# Side chains at the interface of a minibinder and a Lachnospiraceae N-acetyltransferase

The target was an N-acetyltransferase from Lachnospiraceae.

Target sequence: MKNIYHDQNIYRGELMLRPVEQSDISAIESIVTDPGITMMLDFPKRDYEEARTFVDWAARQWHYPVPKDRIFVIIRSDQIVGLIDLETIEEPDVFEIGWLLRPDQRNQGIATGAAQMLTEYGFEKLHATKLTAHCDCKNIPSKKVMIKLGMKRTEEPGKRIYPRTGQQAFEYTYERMAETNTVR

Starting binder sequence: MKKLTHAERRILKHMEYMYGPRAADLLKDYIQNGNKAAFAKLKQEDPDAFEDAYDRLALNKKAQ

Structure prediction before any mutation:
């Protein structure tokens, strides 16, 4: 199965990715302020004001000729079910993939589907040489997604700290290199 | 130049969307290049951003 592209939108199976827009604030706010999400992430608890500043910033990135961050909403059945980001971490061709789903949308293959769409986009449209991703060592679902993307763990676990609780954890780094082309 | 860790990149992204690209750039210069003058400029230009950055860097250092 391959991506279908129309303008900035990416389609594959039942999923669509499109750029974050300012009108998405209500749906995004409900995702990023959910206590179950914010308590388990390495971000402080977001409130409506912080969610709005994030959405404004995310939408604004799409107006640069070459966005550093490409933040999409994940659409399923005409509803926003999550966010997915492709961030430039080393110009021009090393990127990181990260995602966040609504709690009620987890364990349905959505993260894998969206991440596969962005993996293909990164390699084929942006000519990425490397894609990376990170997860808490205890985040088994995210680790499984990264393995399904064909990523490999690259180094000993790093450390992270969750700002809200001060708790320390270990994180894995996964990466996938572009395939070496054989000139014929 | 120091390669940014994942935690540092997240701090910088937070700085950018909360306080703007100037604040993020000043902090980045401090982190990557050890430019203490850039961190002092951040404190002078945006004390709230400086305090937020200082607190987050301190938390990150404790994880080590």
């Amino acid at each position: 199965m391959k991506n279908i592209y129309h303008d900035q939108n990416i389609y594959r199976g039942e999923l669509m990715l499109r750029p974050v827009e300012q009108s998405d604030i209500s749906a995004i706010e409900s995702i990023v302020t959910d206590p179950g999400i914010t308590m388990m992430l390495d971000f402080p608890k977001r409130d409506y004001e912080e969610a709005r500043t994030f959405v404004d910033w995310a939408a604004r990135q799409w107006h640069y000729p070459v966005p550093k961050d490409r933040i999409f909403v994940i659409i399923r059945s005409d509803q926003i079910v999550g966010l997915i980001d492709l961030e430039t971490i080393e110009e021009p061709d090393v990127f990181e993939i990260g995602w966040l789903l609504r709690p009620d949308q987890r364990n349905q293959g959505i993260a894998t589907g969206a991440a596969q769409m962005l993996t293909e986009y990164g390699f084929e449209k942006l000519h990425a040489t490397k894609l990376t991703a990170h997860c808490d060592c205890k985040n088994i679902p995210s680790k499984k997604v990264m393995i399904k993307l064909g990523m490999k763990r690259t180094e000993e676990p790093g450390k992270r700290i969750y700002p809200r609780t001060g708790q320390q954890a270990f994180e894995y780094t996964y990466e996938r290199m572009a395939e070496t082309n054989t000139v014929r | 130049m120091k390669k940014l860790t994942h935690a540092e990149r997240r701090i910088l992204k937070h700085m950018e969307y909360m306080y703007g690209p100037r604040a993020a750039d000043l902090l980045k210069d401090y982190i990557q290049n050890g430019n203490k003058a850039a961190f002092a400029k951040l404190k002078q230009e945006d004390p709230d951003a400086f305090e937020d950055a200082y607190d987050r860097l301190a938390l990150n250092k404790k994880a080590q």

All structures and outcomes described here were computed, and none was measured.

## Binder helices 1 and 4 against the target's strands

Round 1 combined the binder edits R9->L and L59->M, and predicted binding was reduced. In the starting design, R9 on helix 1 lay against target I89 and formed a salt bridge with target E96, while L59 on helix 4 rested on target I161 and P163. The variant could not be placed reliably. Leucine cannot pair with a carboxylate, a plausible cause, although the methionine may also have contributed.

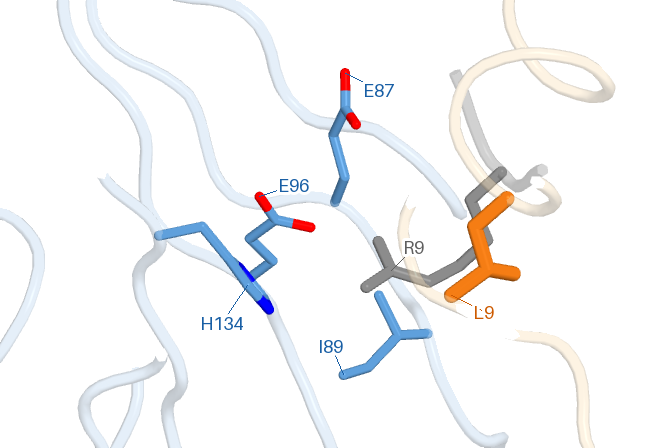
The R9->L edit near target E87, I89, E96 and H134, with the old side chain gray, the new one orange and target residues blue. These views use one predicted model apiece and draw its polar contacts as dashes; the description keeps to bonds found in a majority of the models.

Round 2 introduced H6->F, E16->D, N60->H and K62->T, giving a poorer predicted binder. Binder H6 had hydrogen-bonded to target E96 and E171. Phenylalanine packed against both, and against target M40 and H134, but had no polar group to offer the acids, which may explain the decline. Binder D16 kept the hydrogen bond to target W57, and H60 remained peripheral. The binder also lost the backbone hydrogen bond from position 62 to target Q168 and the contact of L59 with target P163.

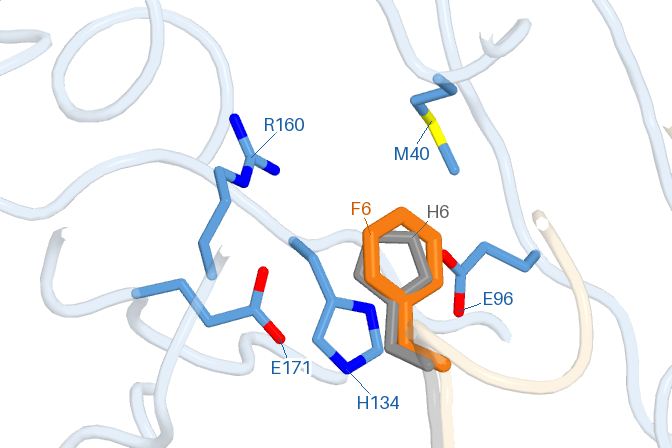
The H6->F edit beside target M40, E96, H134, R160 and E171.

The edits of round 3, M18->I and A63->L, were disfavored by the calculation. Binder I18 met target E50 just as methionine had. Binder A63 had nestled against target I161 and Q168, whereas the larger leucine found no lasting contact, and binder L59 left target P163. Helix 4 seemed less well seated in this combination.

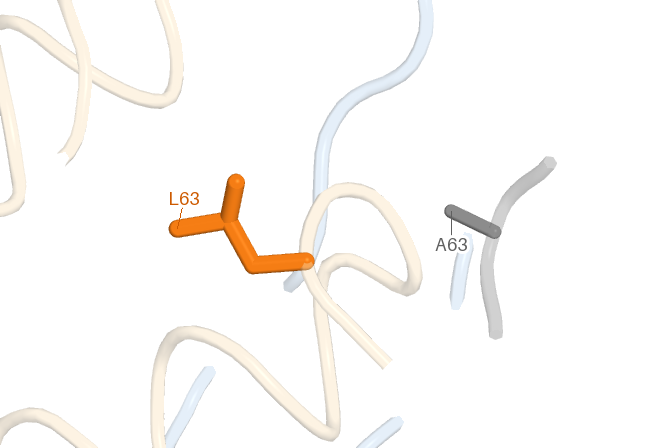
The A63->L edit, with the old binder laid onto the new pose and no target residue near enough to draw.

Round 4 paired N60->V with K62->T, and predicted binding was essentially unchanged. The binder gave up a glancing contact between position 60 and target I161, along with the backbone hydrogen bond from position 62 to target Q168. Neither appeared to matter much.

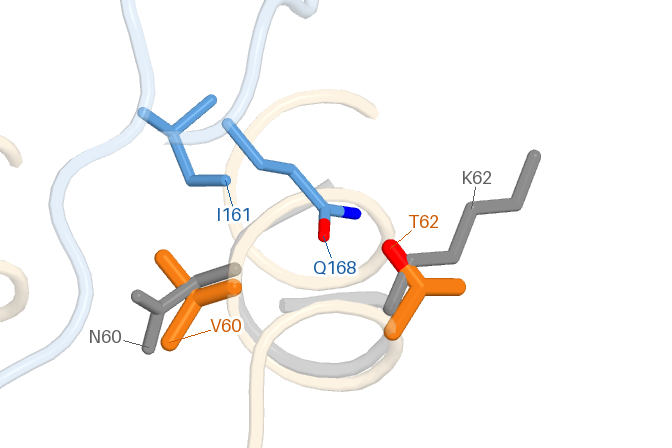
The K62->T and N60->V edits near target I161 and Q168.

With H6->R and A63->K, round 5 ranked about level with the running best, which remained the starting design. Binder R6 formed salt bridges with target E96 and E171 and a hydrogen bond with target H134, but came close to the like charge of target R160. Binder K63 lay along target K159 and I161, hydrogen-bonding to K159 through the backbone. Repulsion may have offset the added attractions.

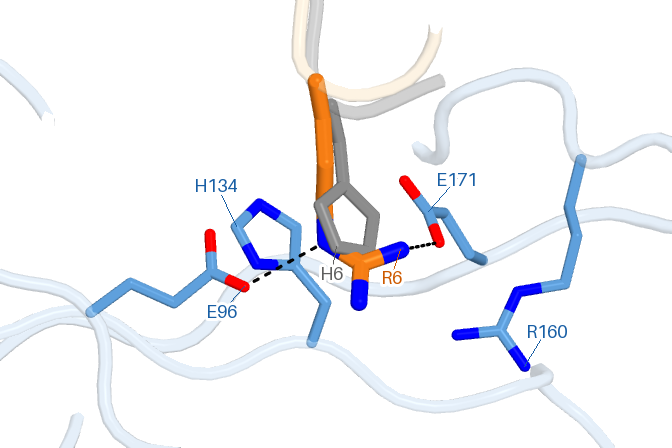
The H6->R edit among target E96, H134, R160 and E171.

## The middle of helix 1 and its surroundings

In round 6, R10->K, K13->I, E16->I and A63->K made a much poorer predicted binder. Binder K13 had sat against target W57 and paired with the acidic cluster of target D69, D85 and E87. Binder R10 had paired with target D42, and E16 had hydrogen-bonded to target W57. No dependable pose emerged. Offering the acidic cluster an uncharged isoleucine was a likely cost, though it was not tested alone.

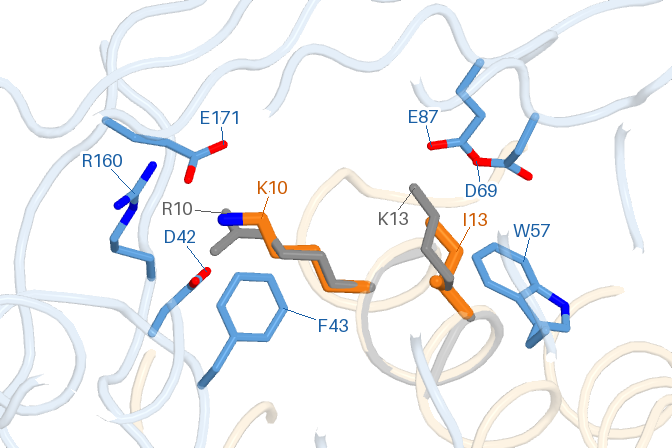
The K13->I and R10->K edits, laid onto the earlier pose near target D42, W57, D69 and E87.

Round 7 brought together H6->K, E16->L, Y17->I and A63->K, and it ranked worse. The binder shifted on the target. Its K6 still touched target H134 but hydrogen-bonded to target T173 in place of E96 and E171, so a positive charge alone did not secure those acids. Binder L16 lost target W57, K63 only grazed target Q168, and K13 parted from target D85. Binder I17 stayed on target F54 and W57, without the tyrosine's hydrogen bond to target R46.

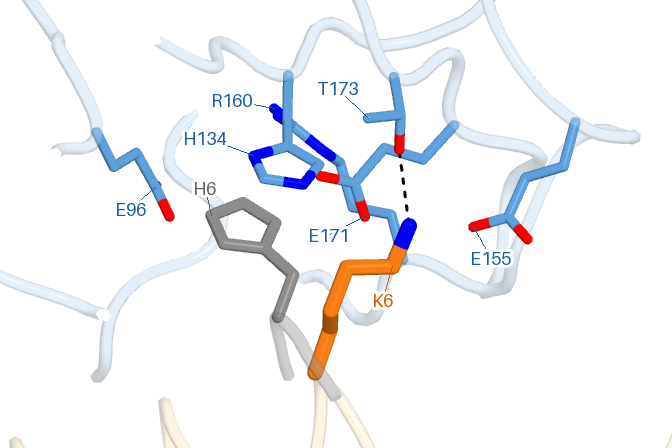
The H6->K edit near target E96, H134, E171 and T173.

Round 8, with R9->Q and K62->R, was strongly disfavored by the calculation. The complex could not be modelled with confidence. Glutamine can donate hydrogen bonds but lacks the charge with which binder R9 had engaged target E96. Since position 62 had tolerated threonine, and round 1 had also removed R9, the loss of that arginine was the likelier cause.

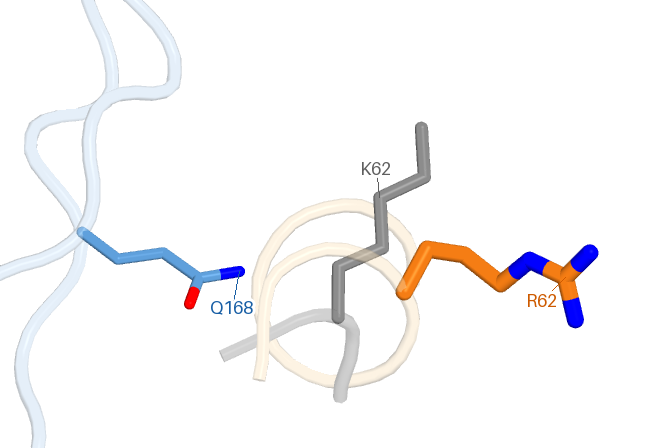
The K62->R edit, laid onto the earlier pose beside target Q168.

Round 9 joined K13->R to Y17->I, and predicted binding was improved. Binder R13 preserved the salt bridges with target D69, D85 and E87 and now packed against E87 instead of W57. Its broad guanidinium group may serve clustered carboxylates better than lysine's single amine. Binder I17 covered target F54 and W57, so the tyrosine's bond to target R46 appeared dispensable. Nearby, binder M18 reached target T53 and E16 left target W57. Both edits were carried into the new running best.

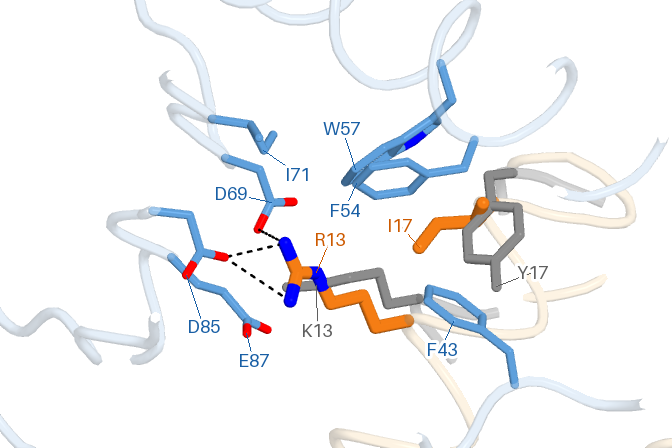
The K13->R and Y17->I edits amid target F54, W57, D69, D85 and E87.

Round 10 added E16->D, M18->F, N60->V and A63->L, which produced a better predicted binder. Binder F18 spread across target F43, E50 and T53, where methionine had met only T53. Binder D16 exchanged the glutamate's salt bridge with target K68 for packing and a hydrogen bond at target W57, despite the like charge of target D69 nearby. Binder V60 stayed marginal, while L63 lay against target K159, R160, I161 and Q168. That leucine had found no partner in round 3, so its fit apparently depended on the surrounding sequence. Broader packing may explain the gain, but no edit was isolated, and all four entered the running best.

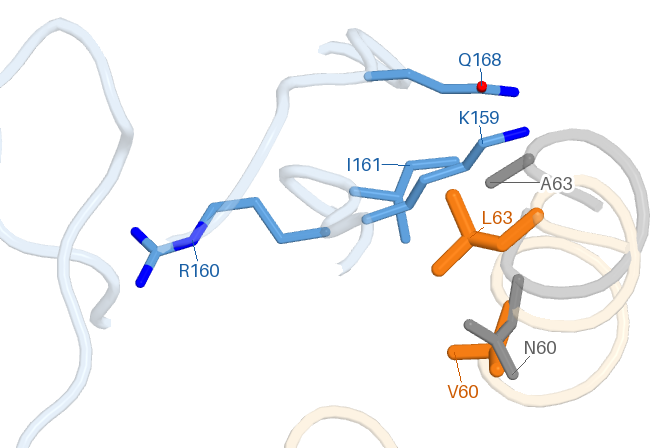
The A63->L and N60->V edits beside target K159, R160, I161 and Q168.

## The target's loops and adjoining surfaces

In round 11, R13->S, D16->V, R56->Y and L63->S sharply reduced predicted binding. Binder S13 hydrogen-bonded to target E87 but could not replace the arginine's salt bridges, and V16 packed on target W57 without a hydrogen bond. Binder Y56 traded a salt bridge with target D42 for a bond to its backbone and contact with target P44 and P163. Binder S63 covered less of the target than leucine had. As in round 6, uncompensated acids opposite position 13 were a probable cost.

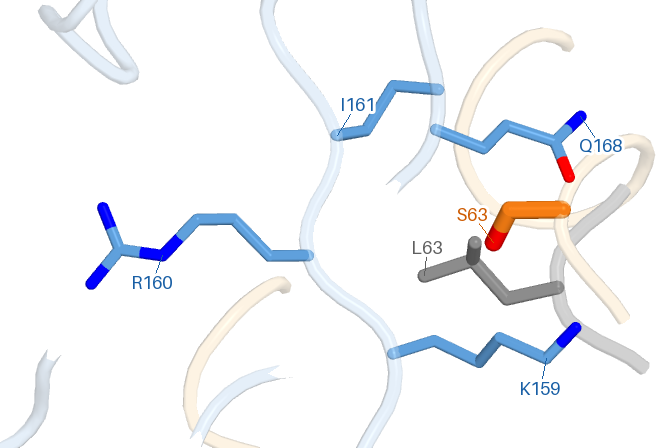
The L63->S edit near target K159, R160, I161 and Q168.

Round 12 comprised H6->S, R9->V, R10->I and I17->W, and it ranked far worse. No credible pose was obtained, as with the earlier replacements of R9. The edits removed the binder side chains that had engaged target E96 and E171 and the backbone of target M40. Tryptophan may also have been too bulky for the space against target F54 and W57.

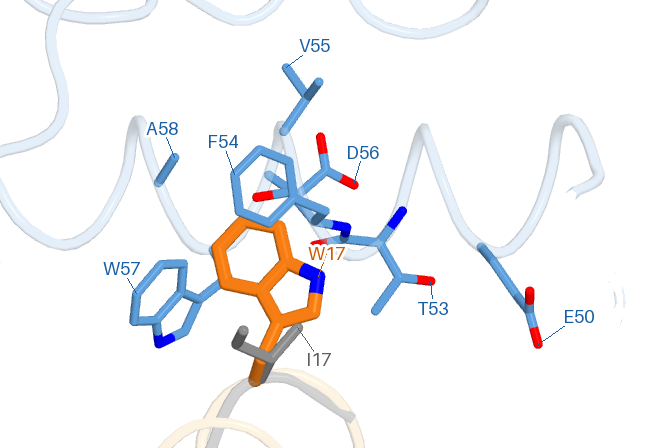
The I17->W edit, laid onto the earlier pose near target E50, T53, F54 and W57.

The calculation heavily disfavored round 13, which made the edits H6->V, I17->T, R56->T and K62->R. Binder V6 retained only target H134, and T17 brought a hydroxyl to the aromatic faces of target F54 and W57. Binder T56 lost target D42, and R62 made no steady contact. New salt bridges, from binder R9 to target E87 and binder R10 to target E171, evidently did not compensate.

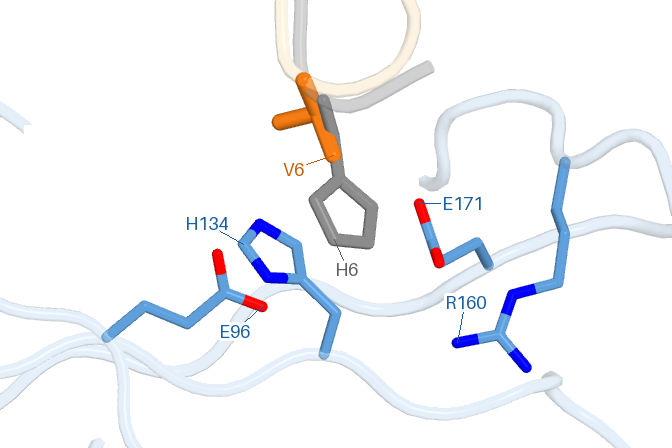
The H6->V edit near target E96, H134, R160 and E171.

After I17->F, L59->M, K62->T and L63->N in round 14, predicted binding was greatly reduced. Binder F17 kept target W57 but lost F54, and M59 kept target I161 but lost P163. Binder T62 sat clear of the target. Binder N63 hydrogen-bonded to target K159 and Q168 but packed only against I161. The pattern suggested that close nonpolar fit was worth more here than added polar bonds.

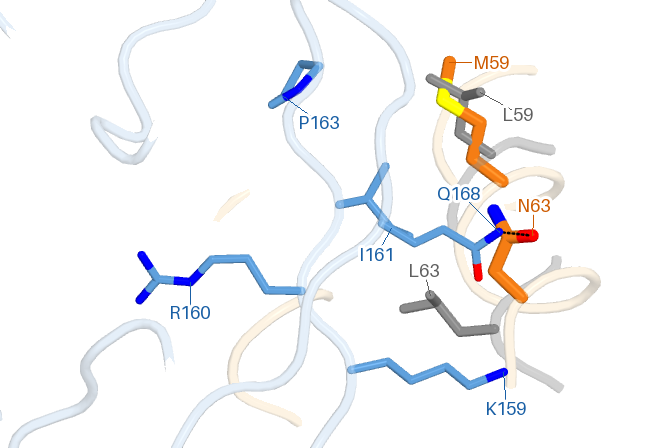
The L63->N and L59->M edits beside target K159, I161, P163 and Q168.

Round 15 made the edits K3->Q, R10->L, H14->F and L59->I, and it ranked worse. Binder Q3 lost the salt bridge with target E90, and L10 could not hydrogen-bond to the backbone of target M40. Binder F14 gained contact with target P44. Like methionine before it, I59 touched target I161 but missed P163, suggesting that leucine's shape spanned the two better.

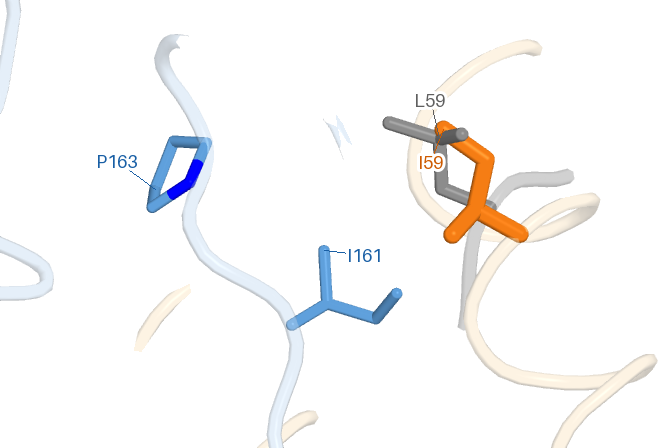
The L59->I edit next to target I161 and P163.

## The interface as a whole

The best design overall came from round 10 and carried K13->R, E16->D, Y17->I, M18->F, N60->V and A63->L. It ranked far better than the starting design, and its interface was predicted with confidence.

Final binder sequence: MKKLTHAERRILRHMDIFYGPRAADLLKDYIQNGNKAAFAKLKQEDPDAFEDAYDRLALVKKLQ

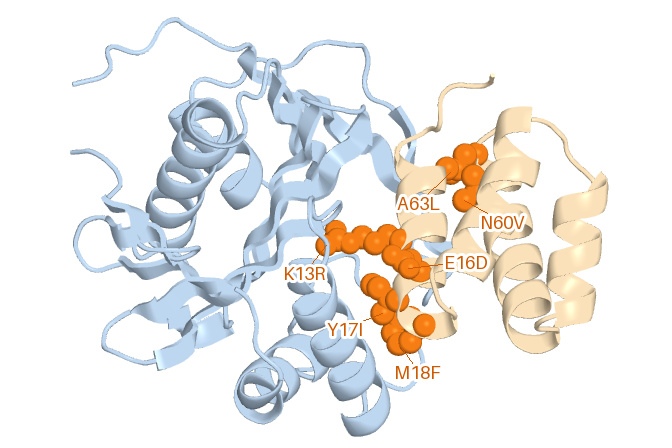
The final complex, with the target pale blue, the binder pale orange and side chains that differ from the start as orange spheres.

The predictions favored a binder that met the acids of the target's strands from helix 1: arginine at 9 for target E96, arginine at 13 for target D69, D85 and E87, and histidine or possibly arginine at 6 for target E96 and E171. Further along, they favored aspartate at 16 by target W57, isoleucine at 17 on target F54 and W57, and phenylalanine at 18 over target F43, E50 and T53. On helix 4, leucines at 59 and 63 suited the surface around target I161. Binder K3, R10 and R56 supplied polar links to target E90, M40 and D42, while positions 60 and 62 seemed to matter little.

Because edits always came in groups, these preferences remain inferences. The calculations argued against uncharged residues at binder positions 9 and 13, loss of the hydrogen bonds from position 6 to the acids, aromatic or polar replacements for I17, small polar residues at 63, and side chains at 59 that fell short of target P163.